# Point mutations in a minibinder designed against an Alistipes MalT-like TPR protein

## Target and starting design

The target was a MalT-like TPR region domain-containing protein from Alistipes, and the sequence used may represent a single domain of it.

Target sequence: MAANDTENTSCYDEMLAEVQALYDAGRDLEASEHADKLLGKMERQGLNDSLLYSEAMRLFGMAQYRMENYPMADGALRFAFETRNALGMGGDAVGIGILQTLSEIAILRDQPVEAASLLTLISQIIENNRTTFYRIENLTDERLIYIFS

Starting sequence of the 78-residue minibinder: DKSPQEKIKEYLLEFIRELGIVIKLLSNPNPTDDDKKEAEEHYDKMVDILKKLAKYGIPDIVEKLKNVLRPLRPAIDR

The two are predicted to dock like this:
């Protein structure tokens, strides 16, 4: 670990908490704007593959989804999921939640076969990670799921 | 008044919503009997929705959704 990464991550954690609070308050435009600003800061630091970046992207995508900006929500949420998946965390509760929202977006965009495929991936995660589904800390078996991507 | 495509869309969205509820209930490591009963109720709604979807001539989608339900039953029964 680089010694300075923890300090930068702590600062971005506070900014992410602000995005989360705005999103939780239903202030979708503000949440989206603050998430975009945070994403830009992390991009300039080369942190695009980090969990923190994925979380900011997820909140950006969720806010866009509630504002019915489905193409933007789709792109952001797919990126967030793929980042989690690359980190071995695609099968956790947050990852499954992203896939669920992506399936809803697919329906709203008149893509029911895509929605069914995303739901099938959720069922494969549940089947393959039955013990892990109840205890998320065991990620070893979950890495086999990412071969489907 | 609603087209078959609109009805299919509404049923699929409802199916996804019910799935999310079941998954949230199953993520609890210490489910109560009420939690398990609630999960079963939402699972049963998903089965009912699938039966309705089966009437719309979309067998490839219906088969994929049957596969979605398959791992949920054992998880609920635990």
């Amino acid at each position: 670990m680089a010694a300075n990464d923890t300090e930068n991550t702590s600062c971005y954690d506070e900014m992410l908490a602000e995005v989360q609070a705005l999103y939780d308050a239903g202030r979708d435009l503000e949440a989206s704007e603050h998430a975009d600003k945070l994403l830009g800061k992390m991009e300039r630091q080369g942190l695009n593959d980090s969990l923190l970046y994925s979380e900011a992207m997820r909140l950006f995508g969720m806010a866009q989804y509630r504002m019915e900006n489905y193409p933007m929500a789709d792109g952001a949420l797919r990126f967030a999921f793929e980042t989690r998946n690359a980190l071995g965390m695609g099968g956790d509760a947050v990852g499954i939640g992203i896939l669920q929202t992506l399936s809803e977006i697919a329906i709203l965009r008149d893509q029911p076969v895509e929605a069914a495929s995303l739901l099938t991936l959720i069922s494969q995660i549940i089947e393959n990670n039955r013990t892990t589904f109840y205890r998320i800390e065991n990620l070893t078996d979950e890495r086999l799921i990412y071969i489907f991507s | 008044d609603k087209s078959p495509q609109e009805k299919i869309k509404e049923y699929l969205l409802e199916f996804i919503r019910e799935l999310g509820i079941v998954i949230k209930l199953l993520s609890n490591p210490n489910p109560t009997d009420d939690d398990k009963k609630e999960a079963e109720e939402h699972y049963d709604k998903m089965v009912d929705i699938l039966k309705k979807l089966a009437k719309y001539g979309i067998p490839d989608i219906v088969e994929k959704l049957k596969n979605v339900l398959r791992p949920l039953r054992p998880a609920i029964d635990r």

The site was a mostly helical surface running from target I96 to R130. One stretch carried I96, Q100, S103, E104, I107 and L108. Beyond the loop residue D110, another carried P112, V113, A116, L119, T120, S123, I126, E127 and R130. The starting binder met this surface with helix 1 (K9, L12, L13, F15, I16 and I23) and helix 3 (I61, K64, V68 and P71).

Each step made one mutation in the parent sequence, meaning the best design up to that point, and was judged against it. Structures and binding changes alike were computed from a model of each variant's interface, not measured.

## Step 1: I16M

Binder I16, in helix 1, lay against target S103, E104 and L119 and had a backbone hydrogen bond with Q100. I16M rendered the binder far less potent in predicted binding and was discarded. The model could not place the variant reliably, so no new contacts could be read. Methionine is also hydrophobic but is longer and more flexible, which suggested that the fit depended on isoleucine's compact, branched shape.

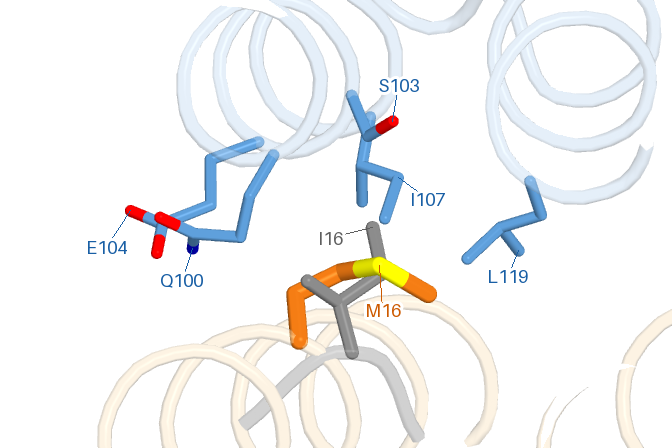
I16M beside target Q100, S103, E104, I107 and L119, with the old side chain in gray, the new one in orange and target residues in blue. In every panel, a dashed line is a polar contact in that particular model; only those that persist from model to model count as bonds in the text.

## Step 2: L19G

Binder L19, a turn further along helix 1, only grazed target L119. On the model's evidence, L19G was a loss for binding, and leucine was retained. This variant also lacked a dependable bound structure. Glycine has no side chain and tends to loosen helices, so the cost may have come from weaker support for helix 1 more than from the marginal contact.

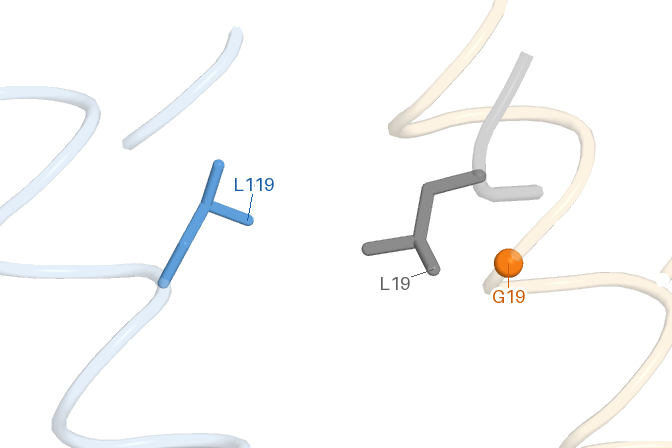
L19G shown with target L119.

## Step 3: K64L

Binder K64, in helix 3, rested on target A116. Where K64L was made, predicted affinity slipped, and the parent sequence stood. The binder changed position, and the leucine met target L119 instead of A116. A branched side chain may have fitted this spot less well than lysine's slender one, despite being more hydrophobic.

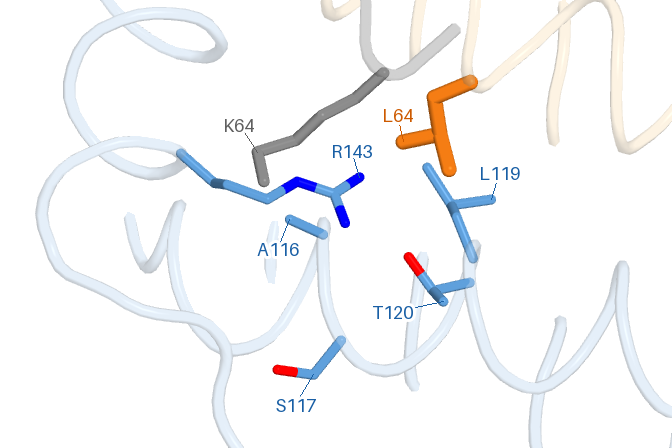
K64L shown with target A116, S117, L119, T120 and R143.

## Step 4: R78S

Binder R78, the loop residue at the C-terminus, had no consistent contact with the target. R78S rendered the binder more potent in the prediction and was carried forward. The binder settled differently, although serine found no lasting partner either. Removing a positive charge may have eased the approach to target arginines such as R143, but the contacts did not establish a cause.

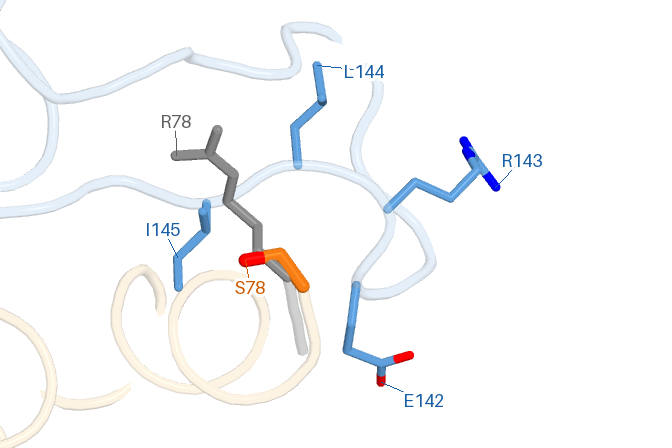
R78S shown with target E142, R143, L144 and I145, with the earlier binder superimposed on the new pose.

## Step 5: D77E

Binder D77, at the end of helix 3, did not engage the target in any sustained way. D77E appeared to be a non-event for predicted binding and was not adopted. The glutamate also stayed free, while the binder moved and its R70 formed a salt bridge with target E127. An added ion pair therefore did not by itself signal a better design.

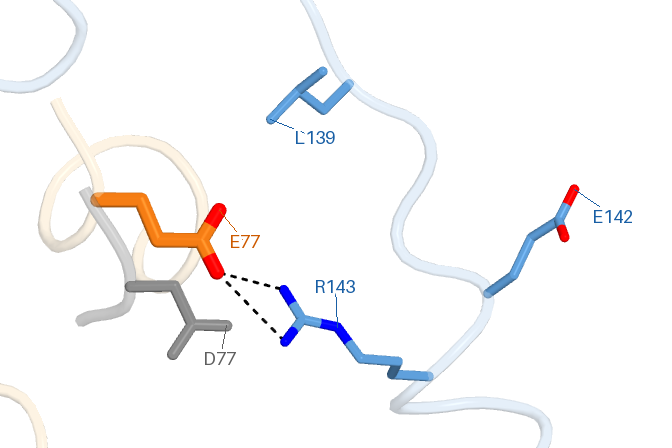
D77E shown with target L139, E142 and R143.

## Step 6: E40Q

Binder E40 sat in helix 2, outside the interface. Where E40Q was made, computed affinity climbed, and the mutation joined R78S in the parent sequence. The binding geometry changed, but glutamine likewise stayed off the target. Removing a negative charge at nearly constant size may have acted through the binder's overall charge or internal packing, as no direct contact explained the gain.

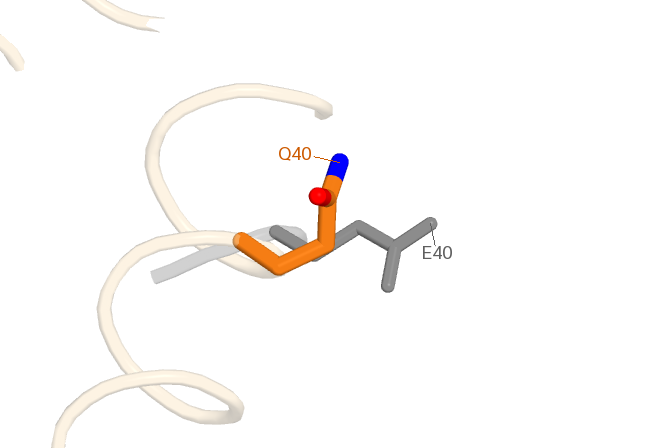
E40Q, with no target residue near enough to be drawn.

## Step 7: K9A

Binder K9, in helix 1, lay along target I107 and formed a salt bridge with D110. K9A rendered the modelled binder far less potent and was rejected. Alanine scarcely reached I107 and could not pair with D110. Lysine probably served twice over, covering a hydrophobic residue with its hydrocarbon stem and meeting the acidic loop with its charged tip.

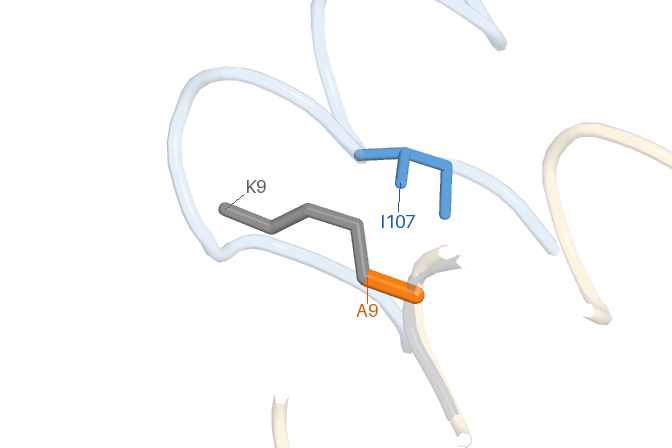
K9A shown with target I107, with the earlier binder overlaid on the new pose.

## Step 8: L13A

Binder L13, in helix 1, nestled against target E104, I107 and L108. As the model saw it, L13A was a large loss for binding, so leucine stayed. Alanine held none of these contacts, and the binder moved, bringing its L12 against target P112. That contact evidently did not compensate, and position 13 seemed to need enough nonpolar bulk to reach the surface around target I107.

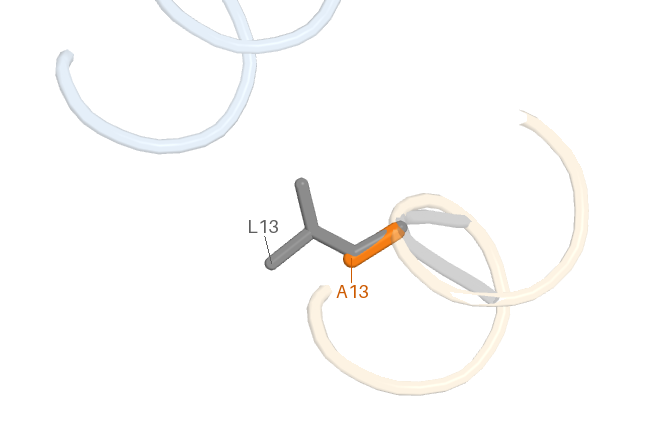
L13A, with the earlier binder overlaid on the new pose and no target residue close enough to draw.

## Step 9: K64L

K64L was made again, now alongside R78S and E40Q, with binder K64 still resting on target A116. With the mutation in place, predicted affinity fell, and lysine was kept. This time leucine stayed on A116, although the binder was again displaced. Loss of the A116 contact thus could not explain both results, and lysine's flexibility or charge was the likelier common factor.

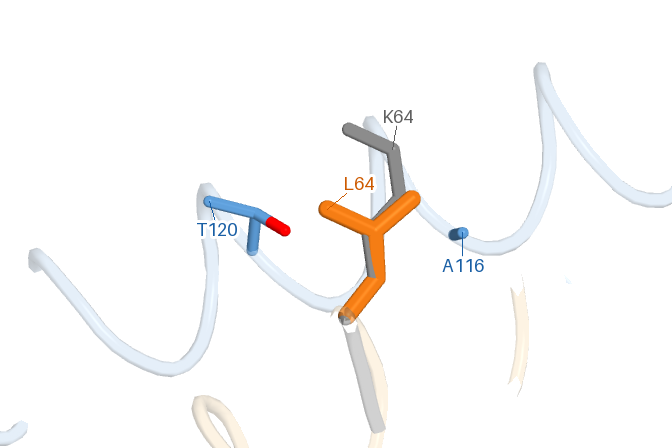
K64L shown with target A116 and T120, with the earlier binder superimposed on the new pose.

## Step 10: P71V

Binder P71, within helix 3, touched target S123 and E127. P71V made the binder more potent in predicted binding and entered the parent sequence. Valine kept those partners and also reached the hydrophobic target I126.

Helix 1 adjusted as well. Binder K9 gained target L108, binder I16 gained target I107, and binder R17 formed a hydrogen bond to target Y65. Meanwhile binder L13, F15 and I23 let go of target I107, L119 and I126, respectively. The benefit plausibly came from valine's nonpolar contact or from restoring the backbone NH that proline lacks, although neither could be separated from the wider rearrangement.

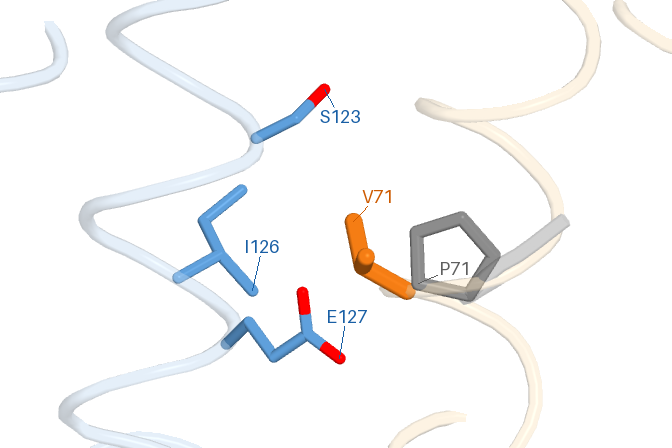
P71V shown with target S123, I126 and E127.

## Step 11: L12N

Binder L12, in helix 1, leaned on target I107. Judged by the prediction, L12N was a loss for binding, and it was dropped. Asparagine still touched I107, with the binder in an altered position. A polar amide is a poor partner for an isoleucine side chain, so the contact probably survived while losing much of its hydrophobic value.

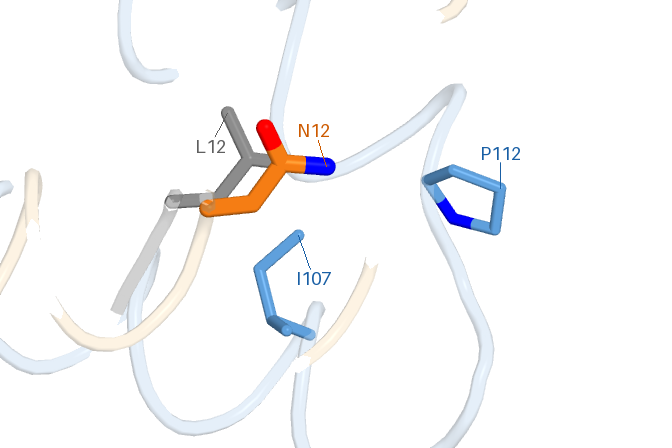
L12N shown with target I107 and P112.

## Step 12: P74A

Binder P74, late in helix 3, lightly brushed target R130 and Y134. Where P74A was made, modelled affinity rose, and the mutation was carried forward. Alanine only skimmed R130, but the binder resettled and the helix 1 changes of step 10 were reversed. Binder L13, F15 and I23 recovered their partners, while the added contacts of K9, I16 and R17 disappeared. Since alanine itself touched so little, a more regular helix 3 was the likely source of the gain.

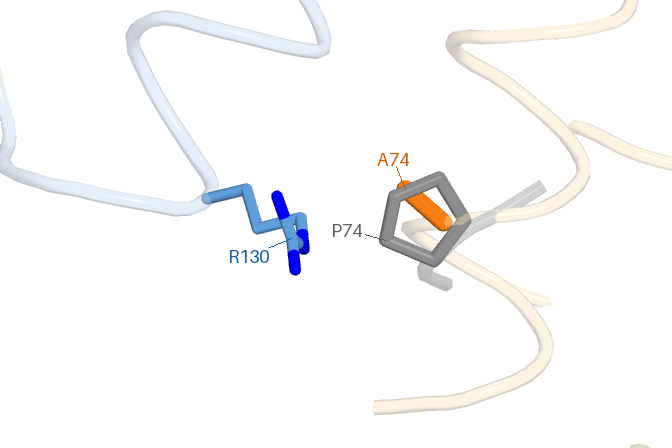
P74A shown with target R130, with the earlier binder overlaid on the new pose.

## Step 13: I61V

Binder I61, in helix 3, now covered target P112, V113 and A116. I61V rendered the binder neither more nor less potent in the model, and the parent sequence was unchanged. The shorter valine held P112 and V113 but not A116, and binder S78 gained a hydrogen bond to target R130. Either branched hydrophobic residue seemed adequate for this patch.

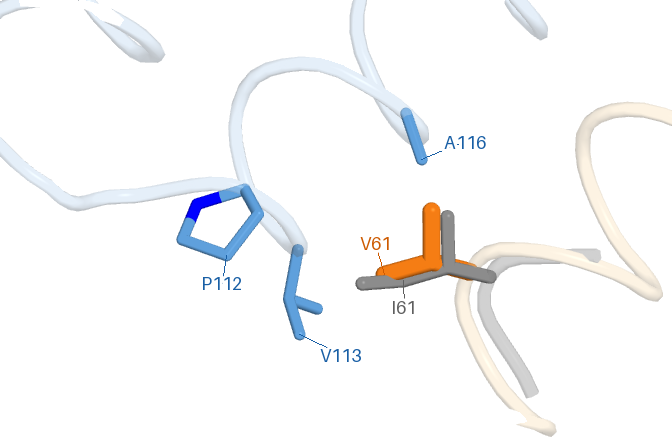
I61V shown with target P112, V113 and A116.

## Step 14: D60E

Binder D60, in helix 3, had no regular partner on the target. D60E amounted to a non-event for computed binding and was set aside. The longer glutamate just reached target V113. A glancing contact between an acidic side chain and a nonpolar one would be expected to add little.

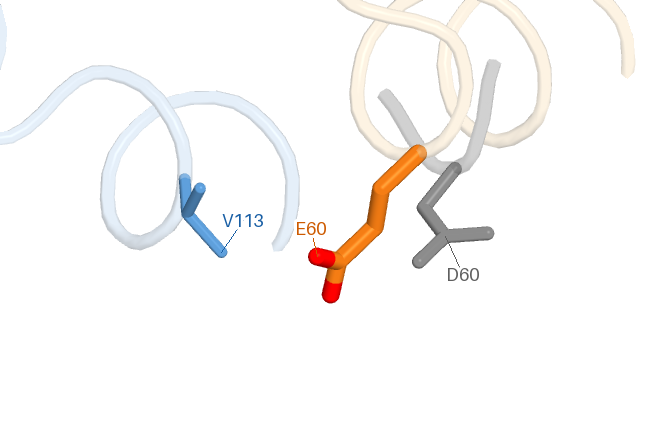
D60E shown with target V113.

## Step 15: D34A

Binder D34, in helix 2, made no persistent contact with the target. Where D34A was made, predicted affinity was preserved, and the parent sequence stood. Alanine was equally uninvolved. In contrast to E40Q, this result suggested that removing negative charge from helix 2 was not a general route to improvement.

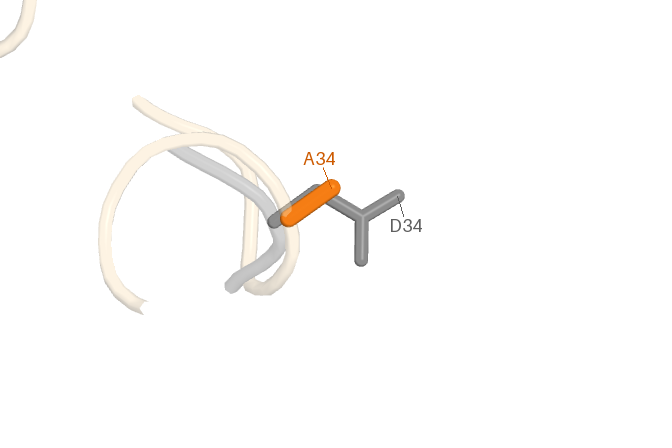
D34A, with no target residue within drawing distance.

## Step 16: K9A

K9A was repeated in the parent sequence that now included P71V and P74A, where binder K9 still lay on target I107 and paired with D110. The mutation left the binder far less potent in the prediction and was again rejected. Alanine kept only a faint contact with I107, and the salt bridge was gone. The improvements in helix 3 had apparently not relieved the dependence on this lysine.

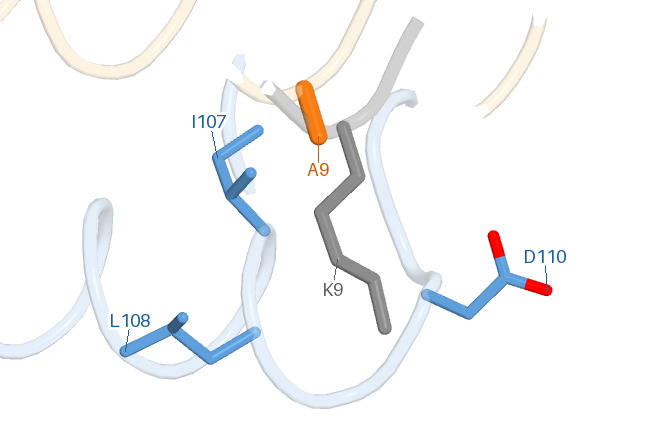
K9A shown with target I107, L108 and D110.

## Step 17: N67E

Binder N67, in helix 3, had no stable hold on the target. By the model's account, N67E made no real difference to binding, and it was not kept. The glutamate came near the like-charged target E127, while binder K64 and V68 both picked up target T120. Repulsion and added packing may have offset each other, or both may have been minor.

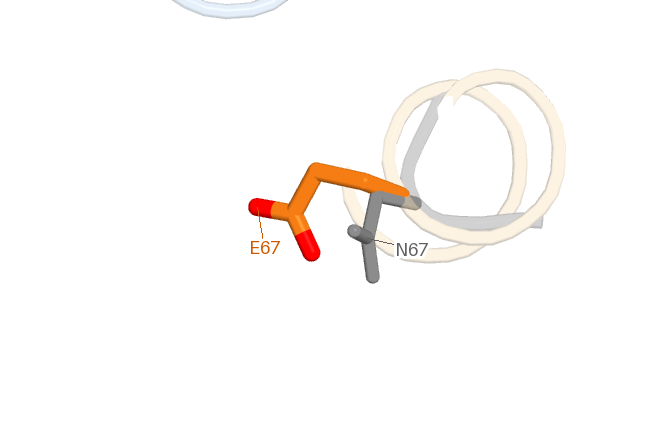
N67E, with no target residue close enough to be drawn.

## Step 18: N30H

Binder N30 occupied a loop and had no sustained contact with the target. With N30H, computed affinity held level, and asparagine was retained. Histidine found no steady partner either, consistent with a loop position that could accept a larger ring without affecting the interface.

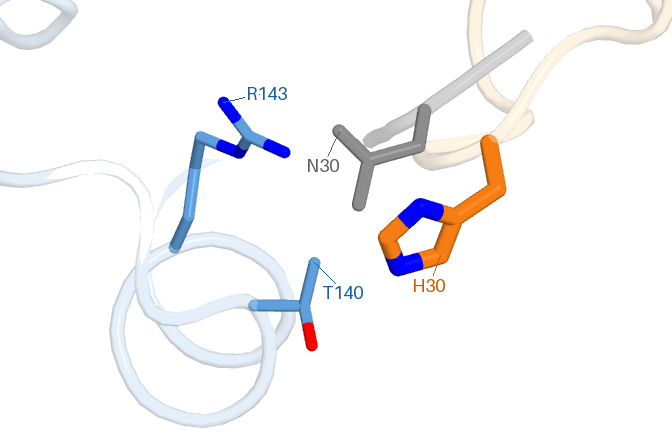
N30H shown with target T140 and R143, with the earlier binder superimposed on the new pose.

## Step 19: R73E

Binder R73, in helix 3, formed no lasting interaction with the target. R73E rendered the binder neither stronger nor weaker in predicted binding and was not adopted. The glutamate also remained unpaired. Tolerance of a full charge reversal suggested that this side chain had little part in recognition.

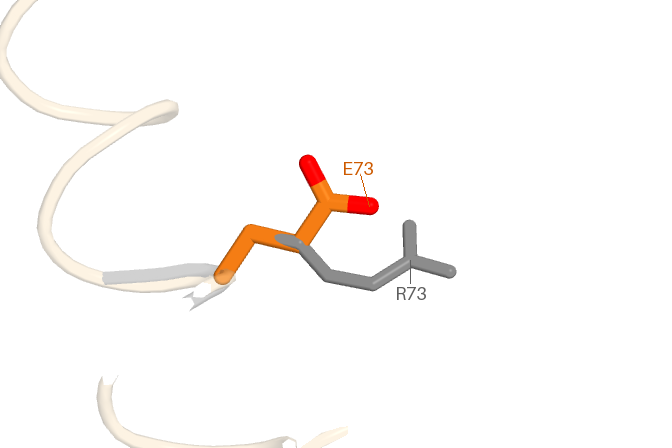
R73E, with the earlier binder overlaid on the new pose and no target residue near enough to draw.

## The final design

The best design emerged from step 12 and carried E40Q, P71V, P74A and R78S. Its predicted binding was far better than that of the starting design, and its interface was modelled with confidence. Of the mutated residues, only V71 sat firmly against the target.

Final sequence: DKSPQEKIKEYLLEFIRELGIVIKLLSNPNPTDDDKKEAQEHYDKMVDILKKLAKYGIPDIVEKLKNVLRVLRAAIDS

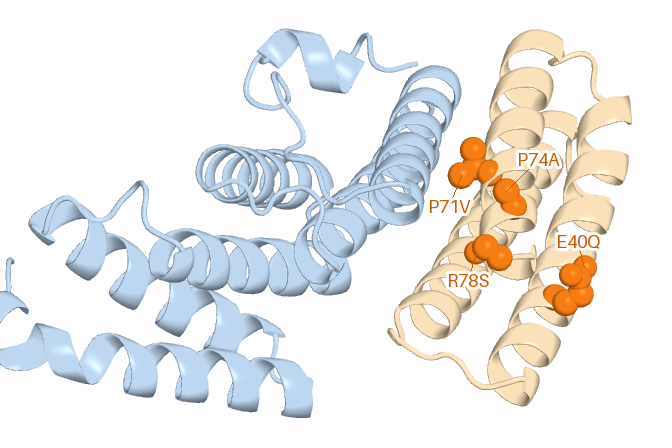
The whole final complex, with the target in pale blue, the binder in pale orange and the side chains that differ from the start as orange spheres.

## What the predictions favored against this target

In binder helix 1, the predictions favored lysine at position 9 to span target I107 and D110, a bulky aliphatic residue at 13 against target E104 and I107, and isoleucine at 16 among target Q100, S103, E104 and L119. Mutations at these positions caused the largest predicted losses. Leucine was also preferred over asparagine at 12 and over glycine at 19. Binder F15 covered target L119, and binder I23 met target I96 and I126, although neither was varied.

In binder helix 3, the predictions favored isoleucine or valine at 61 against target P112 and V113, lysine over leucine at 64 beside target A116, valine at 71 against target S123, I126 and E127, and alanine over proline at 74. Binder V68 on target L119 and S123, and binder R70 paired with target E127, completed the interface but were not mutated. Outside it, Q40 and S78 were favored for reasons the contacts did not reveal, while the mutations tried at binder positions 30, 34, 60, 67, 73 and 77 made little difference.

The predictions argued against trimming binder K9 or L13 to alanine, replacing I16 with methionine, putting a polar amide at 12 or glycine at 19, and leaving prolines at 71 and 74. They also cautioned against assuming that a more hydrophobic residue would help, as leucine at 64 lowered predicted binding in both backgrounds.